Engineer: The target is a HicB family antitoxin from an Acinetobacter type II toxin-antitoxin system, possibly just one domain of it.

Target sequence: MSNFIIVAKQSGIEVYYGTRHDKQTILGSLPEWLASLSDGDCLYTEKRAKSLVLLLQSHYQNSDQITDISIQEI

Starting minibinder, 73 residues: MTNEEKKEAAQRKMKRMFKKFGLEHNEELADGMAKILESDEFVDEYLKGEDESMLFIQVVERIEADLEKEEAQ

Modelled complex:
């Protein structure tokens, strides 16, 4: 069941990791940080969310632009 | 560059990322990466990416999503 989201802060604003709707290029299906849950498909299974959050936390560990990366059940 | 040369370049970039993220012994992800590199369109887009680490993370997510669909059979 895909009822988890990945949340972070981008310069103090809450953002969500997901895939924008209606992008049909090879790279257009890849996730990005979105300003709203409605801007794309942001839902993950618990397993995928847990795996992905660790990679994102590692990637952004020294960043001050994307912070407070976590998962939430919705 | 020929398509074969592009595939080799993309493969080298991915092997660097596997090492950077400590994934070099993950056979499941390595198999998934080998499959996705068979797409000339993906290889072209992967080589254009400016943020190599972020692009790699996005590709790992795509592979794990595909594997999860297979498990749900």
């Amino acid at each position: 069941m895909s009822n988890f989201i990945i949340v972070a802060k981008q310069s103090g604003i809450e953002v969500y990791y997901g895939t924008r709707h209606d992008k049909q290029t090879i790279l257009g299906s890849l996730p990005e940080w979105l300003a709203s849950l409605s801007d794309g498909d942001c839902l993950y299974t618990e397993k995928r969310a847990k795996s992905l959050v660790l990679l994102l936390q590692s990637h952004y560990q020294n960043s001050d632009q994307i912070t407070d990366i976590s998962i939430q059940e919705i | 560059m020929t398509n074969e040369e592009k595939k080799e370049a993309a493969q080298r970039k991915m092997k660097r990322m596997f090492k950077k993220f400590g994934l070099e012994h993950n056979e499941e992800l390595a198999d998934g990466m080998a499959k996705i590199l068979e797409s000339d369109e993906f290889v072209d887009e992967y080589l254009k990416g400016e943020d190599e680490s972020m692009l790699f993370i996005q590709v790992v997510e795509r592979i794990e999503a595909d594997l999860e669909k297979e498990e749900a059979q």

How does this design sit on the target?

Analyst: Mainly through its fourth helix. Binder M54, I57 and V60 cover a largely nonpolar patch around target L55, L56 and H59. Further along, binder E61 and E68 form salt bridges with target R48, and binder E71 pairs with target K47. From helix 3, binder E41 reaches target I26. Every structure and binding outcome here is computed, not measured.

Engineer: What does Q58V do in helix 4?

Analyst: Predicted affinity increases greatly, and this mutant becomes the parent sequence. Glutamine lay against target L30 and P31 and hydrogen-bonded to the P31 backbone. Valine keeps only a nonpolar contact with P31, so the contacts alone don't explain the gain.

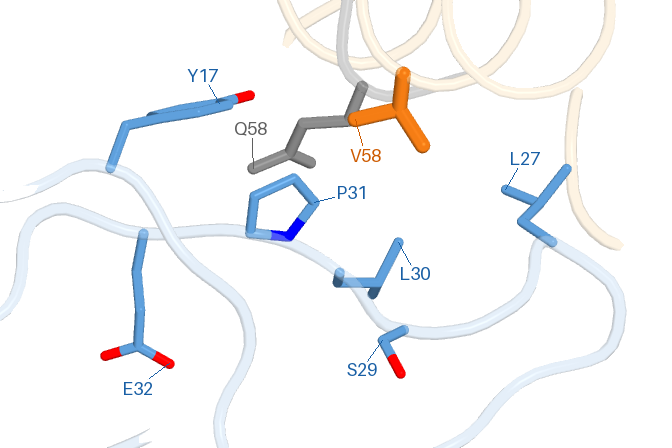
Q58V near target L30 and P31, with the old side chain gray, the new one orange and target residues blue. Only one of the repeated predictions is pictured each time, with dashes for its possible hydrogen bonds; the discussion ignores those that don't recur across predictions.

Engineer: And E45F, in helix 3?

Analyst: It is predicted to impair binding severely. The glutamate only grazed target I26, and with phenylalanine the binder cannot be placed reliably. A bulky ring may not fit beside this target loop, despite the loop's nonpolar side chains.

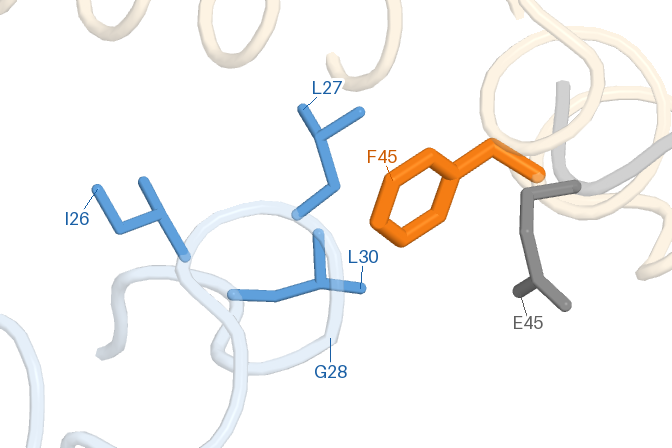
E45F beside target I26, L27, G28 and L30.

Engineer: What about E68K with E71D, near the end of helix 4?

Analyst: Predicted affinity decreases sharply. Binder E68 hydrogen-bonded to target T45 and paired with target R48, while binder E71 paired with target K47. The mutant has no dependable pose. Lysine facing a positive patch is a plausible cause, but neither mutation is isolated.

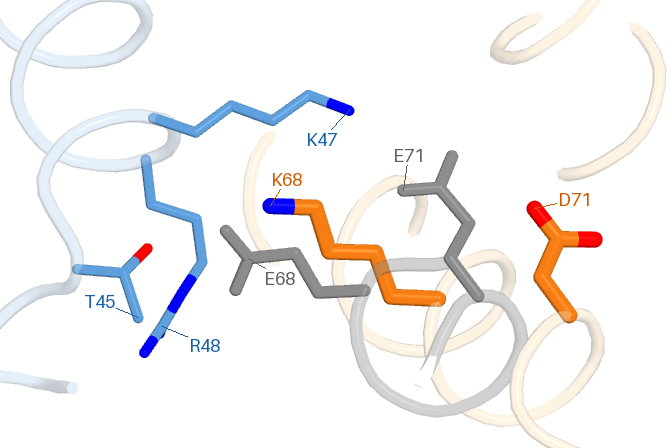
E68K and E71D laid onto the earlier design's pose, with target T45, K47 and R48.

Engineer: How does D51N fare, in the loop before helix 4?

Analyst: It brings a large decrease in predicted affinity. Aspartate brushed target H59, whereas asparagine makes no lasting contact, and binder M54 loses target L56. The aspartate may help position the start of the helix.

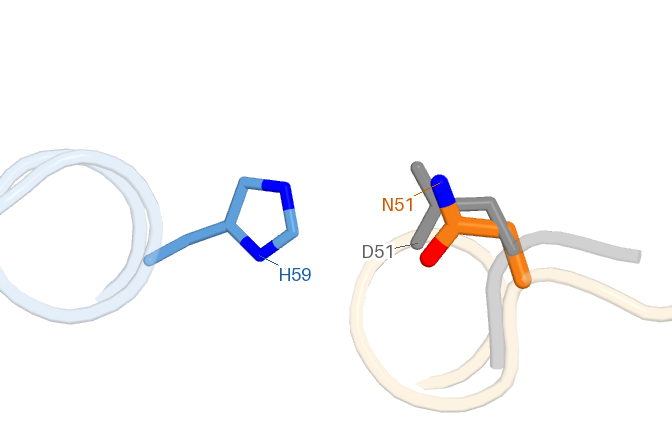
D51N with target H59.

Engineer: Suppose helix 4 takes E64Y.

Analyst: Predicted affinity falls steeply. Tyrosine rests against target S51 without the hydrogen bond that glutamate made there. Binder E61 also loses target Y44, and binder E71 loses its salt bridge to target K47, suggesting that the ring disturbs its neighbours in this sequence.

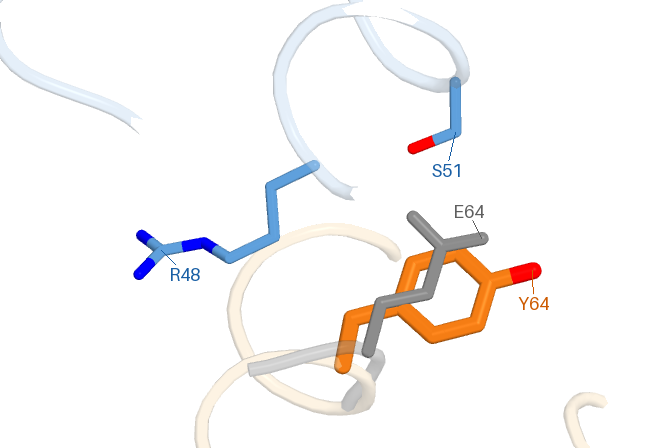
E64Y beside target R48 and S51.

Engineer: And E61D together with E64Y?

Analyst: The pair is predicted to improve binding, and both mutations enter the parent sequence. Binder D61 keeps the salt bridge to target R48 and the contact with L52, but not Y44. Binder Y64 now lies along target K47, R48 and S51. Binder E28 gains a salt bridge to target K47, and binder S53 a hydrogen bond to target H59, while binder V58, A65 and E71 lose contacts. Since E64Y alone fares poorly, the shorter acid probably lets the ring settle against the long stems of the target's lysine and arginine.

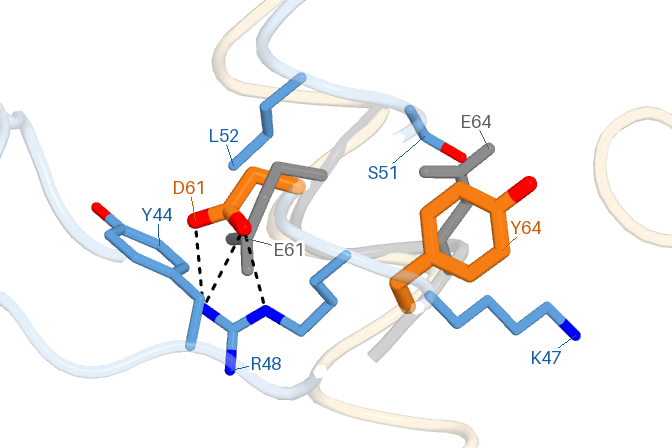
E61D and E64Y among target Y44, K47, R48, S51 and L52.

Engineer: What happens with R62L and A65D, both in helix 4?

Analyst: Predicted affinity is essentially unchanged, so the parent sequence stays. Leucine trades arginine's hydrogen bond to the target I26 backbone for contact with target L27. Aspartate forms a salt bridge with target R48, which alanine only skimmed, but binder E68 no longer nestles against that arginine. Gains and losses may cancel.

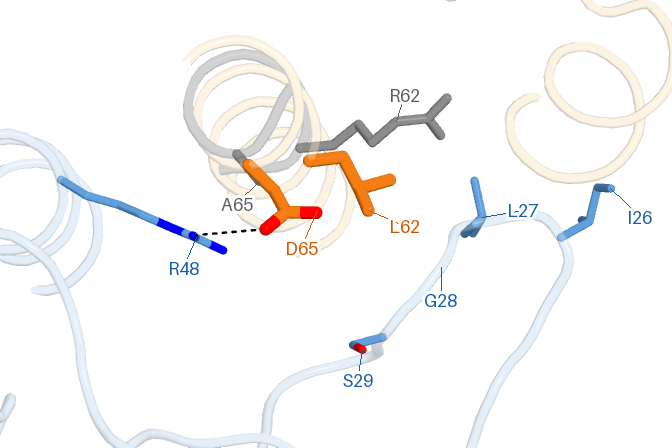
R62L and A65D with target I26, L27 and R48.

Engineer: What about F56M with V58Q, which restores the glutamine in that helix?

Analyst: Predicted affinity increases, making this the parent sequence. Phenylalanine had no consistent partner, whereas the flexible methionine reaches target L55. Binder position 58 shifts from target L30 to L27, which binder R62 now also leans against, though binder F21 leaves target S58. Better coverage of the leucines may explain the gain, but neither mutation can be credited alone.

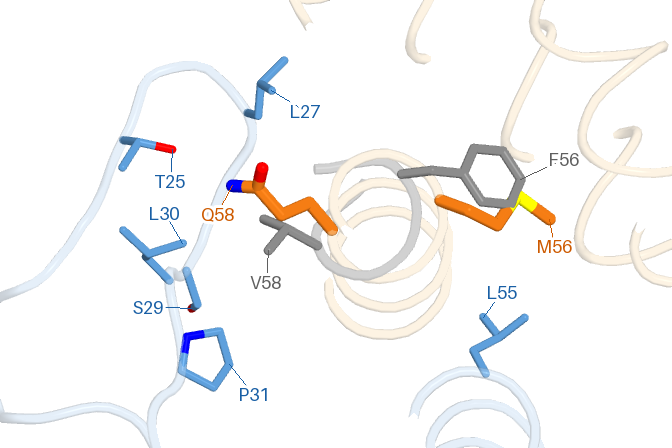
F56M and V58Q near target L27, L30, P31 and L55.

Engineer: Staying in helix 4, how about R62Y and Y64S?

Analyst: They are predicted to impair binding heavily, and no reliable pose emerges. Binder R62 held the target loop at I26 and L27, while binder Y64 covered target K47 and R48 and, in this parent sequence, hydrogen-bonded to target S51. Losing either anchor could be responsible.

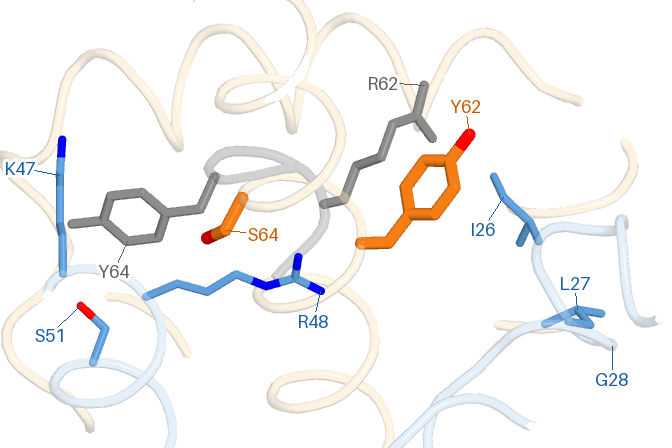
R62Y and Y64S with target I26, L27, K47, R48 and S51.

Engineer: What does E68T do alone?

Analyst: Predicted affinity drops markedly. Threonine just skims target S2 and T45, losing glutamate's hydrogen bond to T45 and salt bridge to R48. Binder Y64 also loses its bond to target S51. This position appears to need reach, negative charge or both.

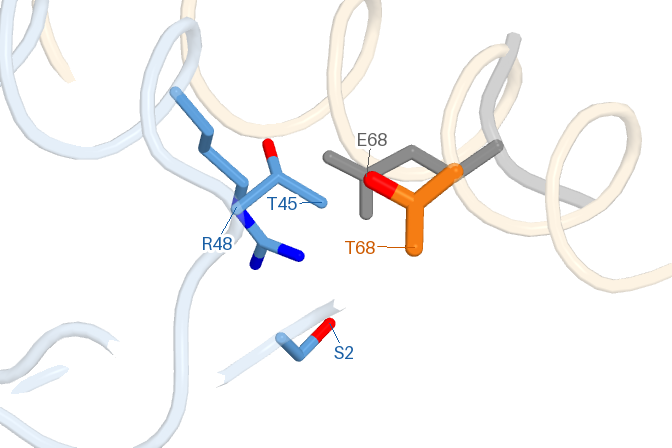
E68T near target S2, T45 and R48.

Engineer: And Y64R?

Analyst: The predicted loss of affinity is large. Arginine still hydrogen-bonds to target S51 but gives up the ring's contacts with target K47 and R48, whose positive charges may repel it. Binder E28, S53 and R62 lose contacts too, and gains at binder M54, A65 and E68 evidently don't compensate.

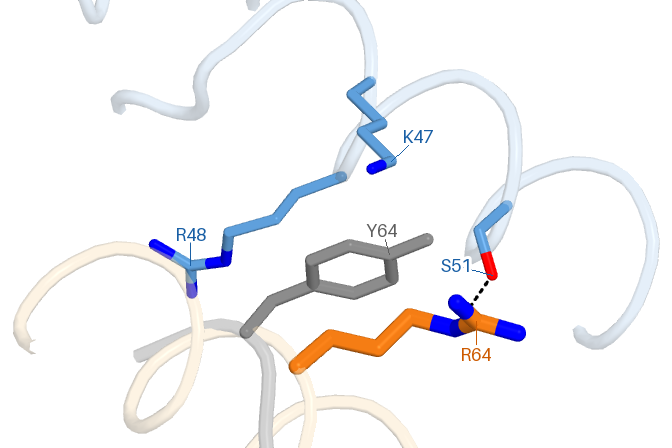
Y64R beside target K47, R48 and S51.

Engineer: How do the loop mutations L23P and D51A fare together?

Analyst: Predicted affinity decreases greatly. Binder L23 lightly touched target L55, as binder D51 did target H59, and neither replacement holds a contact. Such small losses explain little, so altered loop shape may matter more.

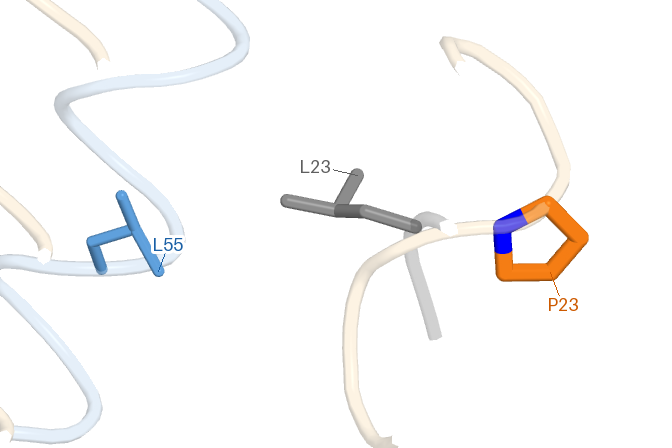
L23P with target L55.

Engineer: What about E45R and Y46F, in helix 3?

Analyst: This mutant is predicted to impair binding substantially. In the current parent sequence, binder E45 rests against target I26 and L27, and binder Y46 grazes L27. Neither new residue engages the target. Binder F42 also loses target L27, and binder M56 loses target L55, suggesting a shift in how the binder sits.

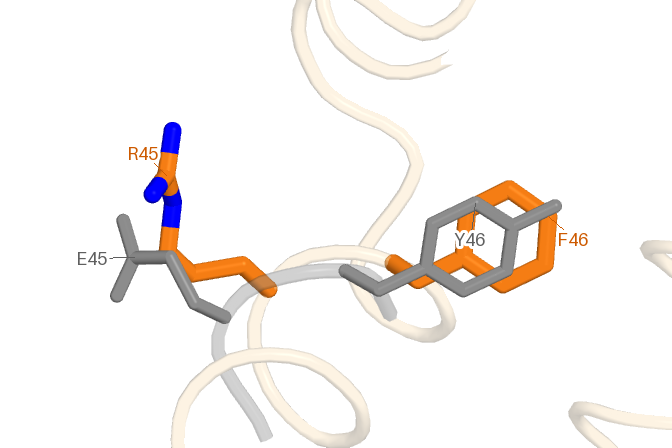
E45R and Y46F, with the old binder laid onto the new pose and no target residue close enough to draw.

Engineer: And E41Y in helix 3, with E68I in helix 4?

Analyst: Predicted affinity falls sharply, and the binder's placement becomes uncertain. Binder E41 lay against target I26, and binder E68 held target T45 and R48. Isoleucine can supply neither the hydrogen bond nor the salt bridge, which echoes E68T, although the tyrosine may contribute.

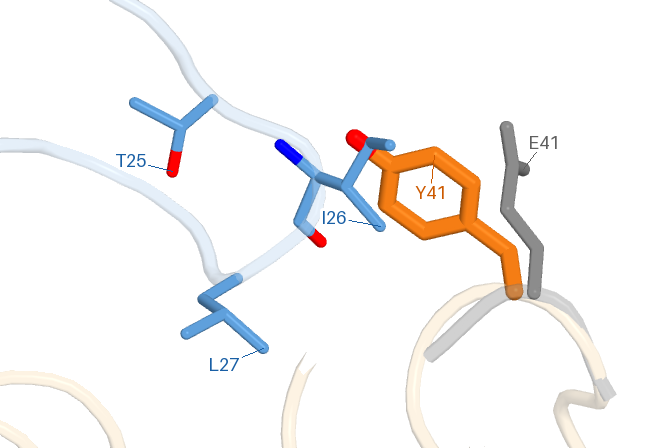
E41Y laid onto the earlier design's pose, near target T25, I26 and L27.

Engineer: What do S53H and Y64L do in helix 4?

Analyst: Together they greatly decrease predicted affinity. Histidine replaces serine's hydrogen bond to target H59 with one to the target L55 backbone, while touching S58 and H59. Leucine keeps target R48 but loses K47 and S51, having neither tyrosine's broad face nor its hydroxyl. Either mutation could account for the decrease.

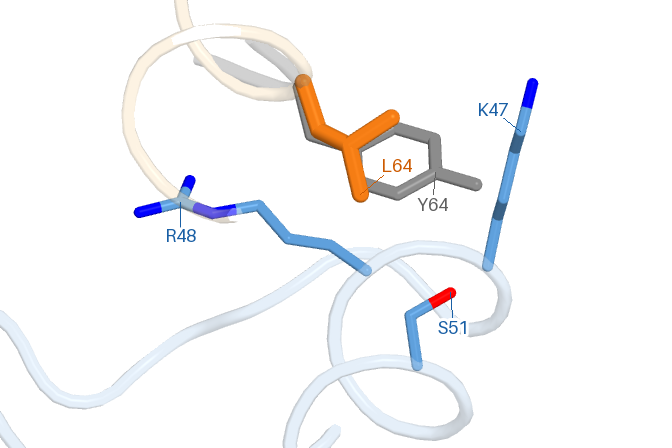
Y64L beside target K47, R48 and S51.

Engineer: What about E45R by itself?

Analyst: It is predicted to impair binding strongly, even without Y46F. The contacts with target I26 and L27 disappear, and binder R62 loses target L27. With phenylalanine also faring poorly, glutamate's size or charge may help seat helix 3 against this loop.

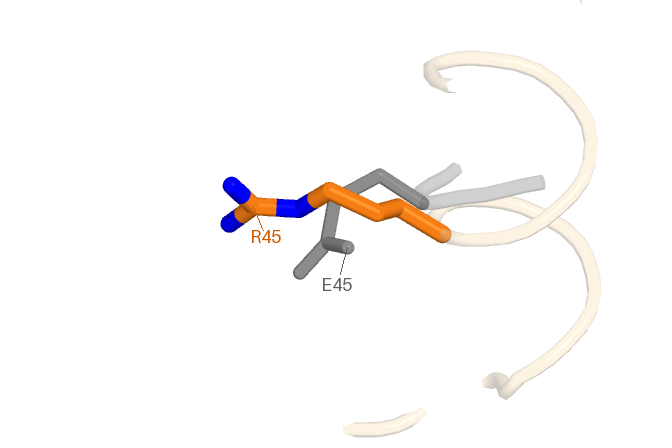
E45R, with the old binder laid onto the new pose and no target residue near enough to show.

Engineer: And D51S in the loop, with A65Y in helix 4?

Analyst: There is a steep decrease in predicted affinity. Old and new residues alike only brush the target, at H59 for binder position 51 and R48 for binder position 65. The contacts don't explain it, though every mutant replacing D51 fares poorly.

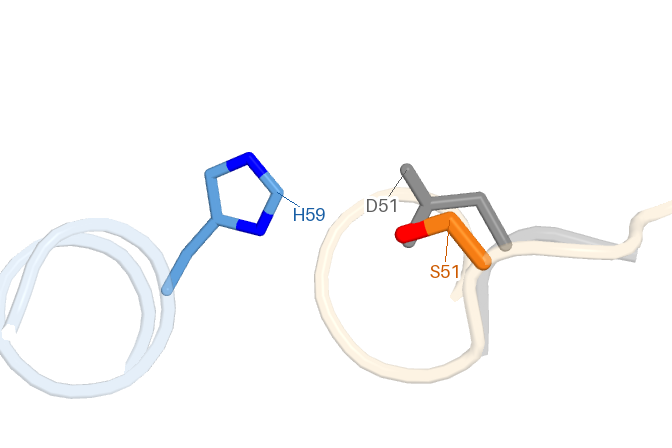
D51S near target H59.

Engineer: How about E28Q in helix 2, combined with E45R?

Analyst: Predicted affinity decreases heavily. Glutamine keeps a hydrogen bond to target K47 in place of the salt bridge, and binder R45 again leaves target I26 and L27. Because E45R alone causes a large drop, the cost of E28Q is unknown.

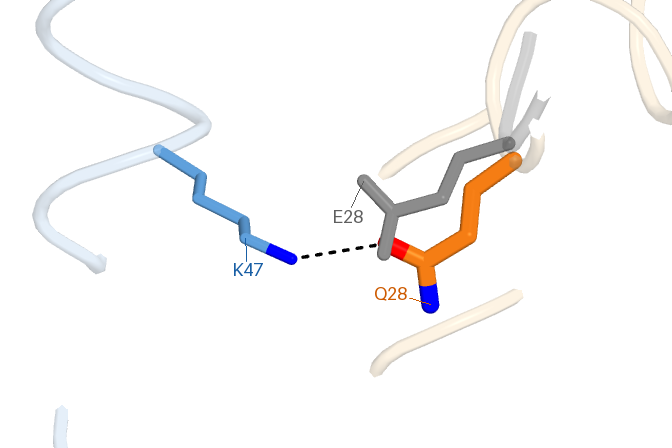
E28Q with target K47.

Engineer: Which design comes out best overall?

Analyst: The one carrying F56M, E61D and E64Y, with position 58 back at glutamine. Its predicted binding is far better than the starting design's, and its interface is modelled with confidence.

Final sequence: MTNEEKKEAAQRKMKRMFKKFGLEHNEELADGMAKILESDEFVDEYLKGEDESMLMIQVVDRIYADLEKEEAQ

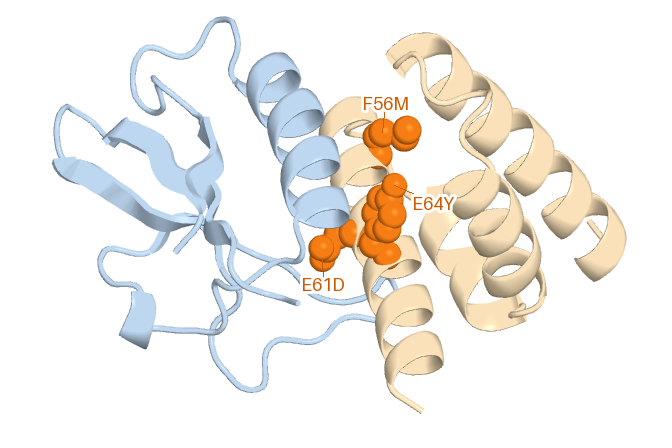
The final complex, with the target pale blue, the binder pale orange and side chains that differ from the start as orange spheres.

Engineer: So what does this target want from a binder?

Analyst: The predictions favor a helix that is nonpolar along one stretch and acidic further on. Binder M54, M56, I57 and V60 cover the patch around target L55, L56 and H59, with binder S53 hydrogen-bonding at its edge. Target K47 and R48 are matched by acids at binder positions 28, 61 and 68, and by tyrosine at 64 when the shorter aspartate sits at 61. The target loop at I26 and L27 is held by binder E41, F42, E45, Q58 and R62.

They also favor keeping binder D51, despite its faint contact. The things to avoid in the binder are phenylalanine or arginine at 45, arginine at 64, and losing the glutamate at 68. Serine and leucine at 64 look unfavorable too, though that evidence comes only from paired mutations.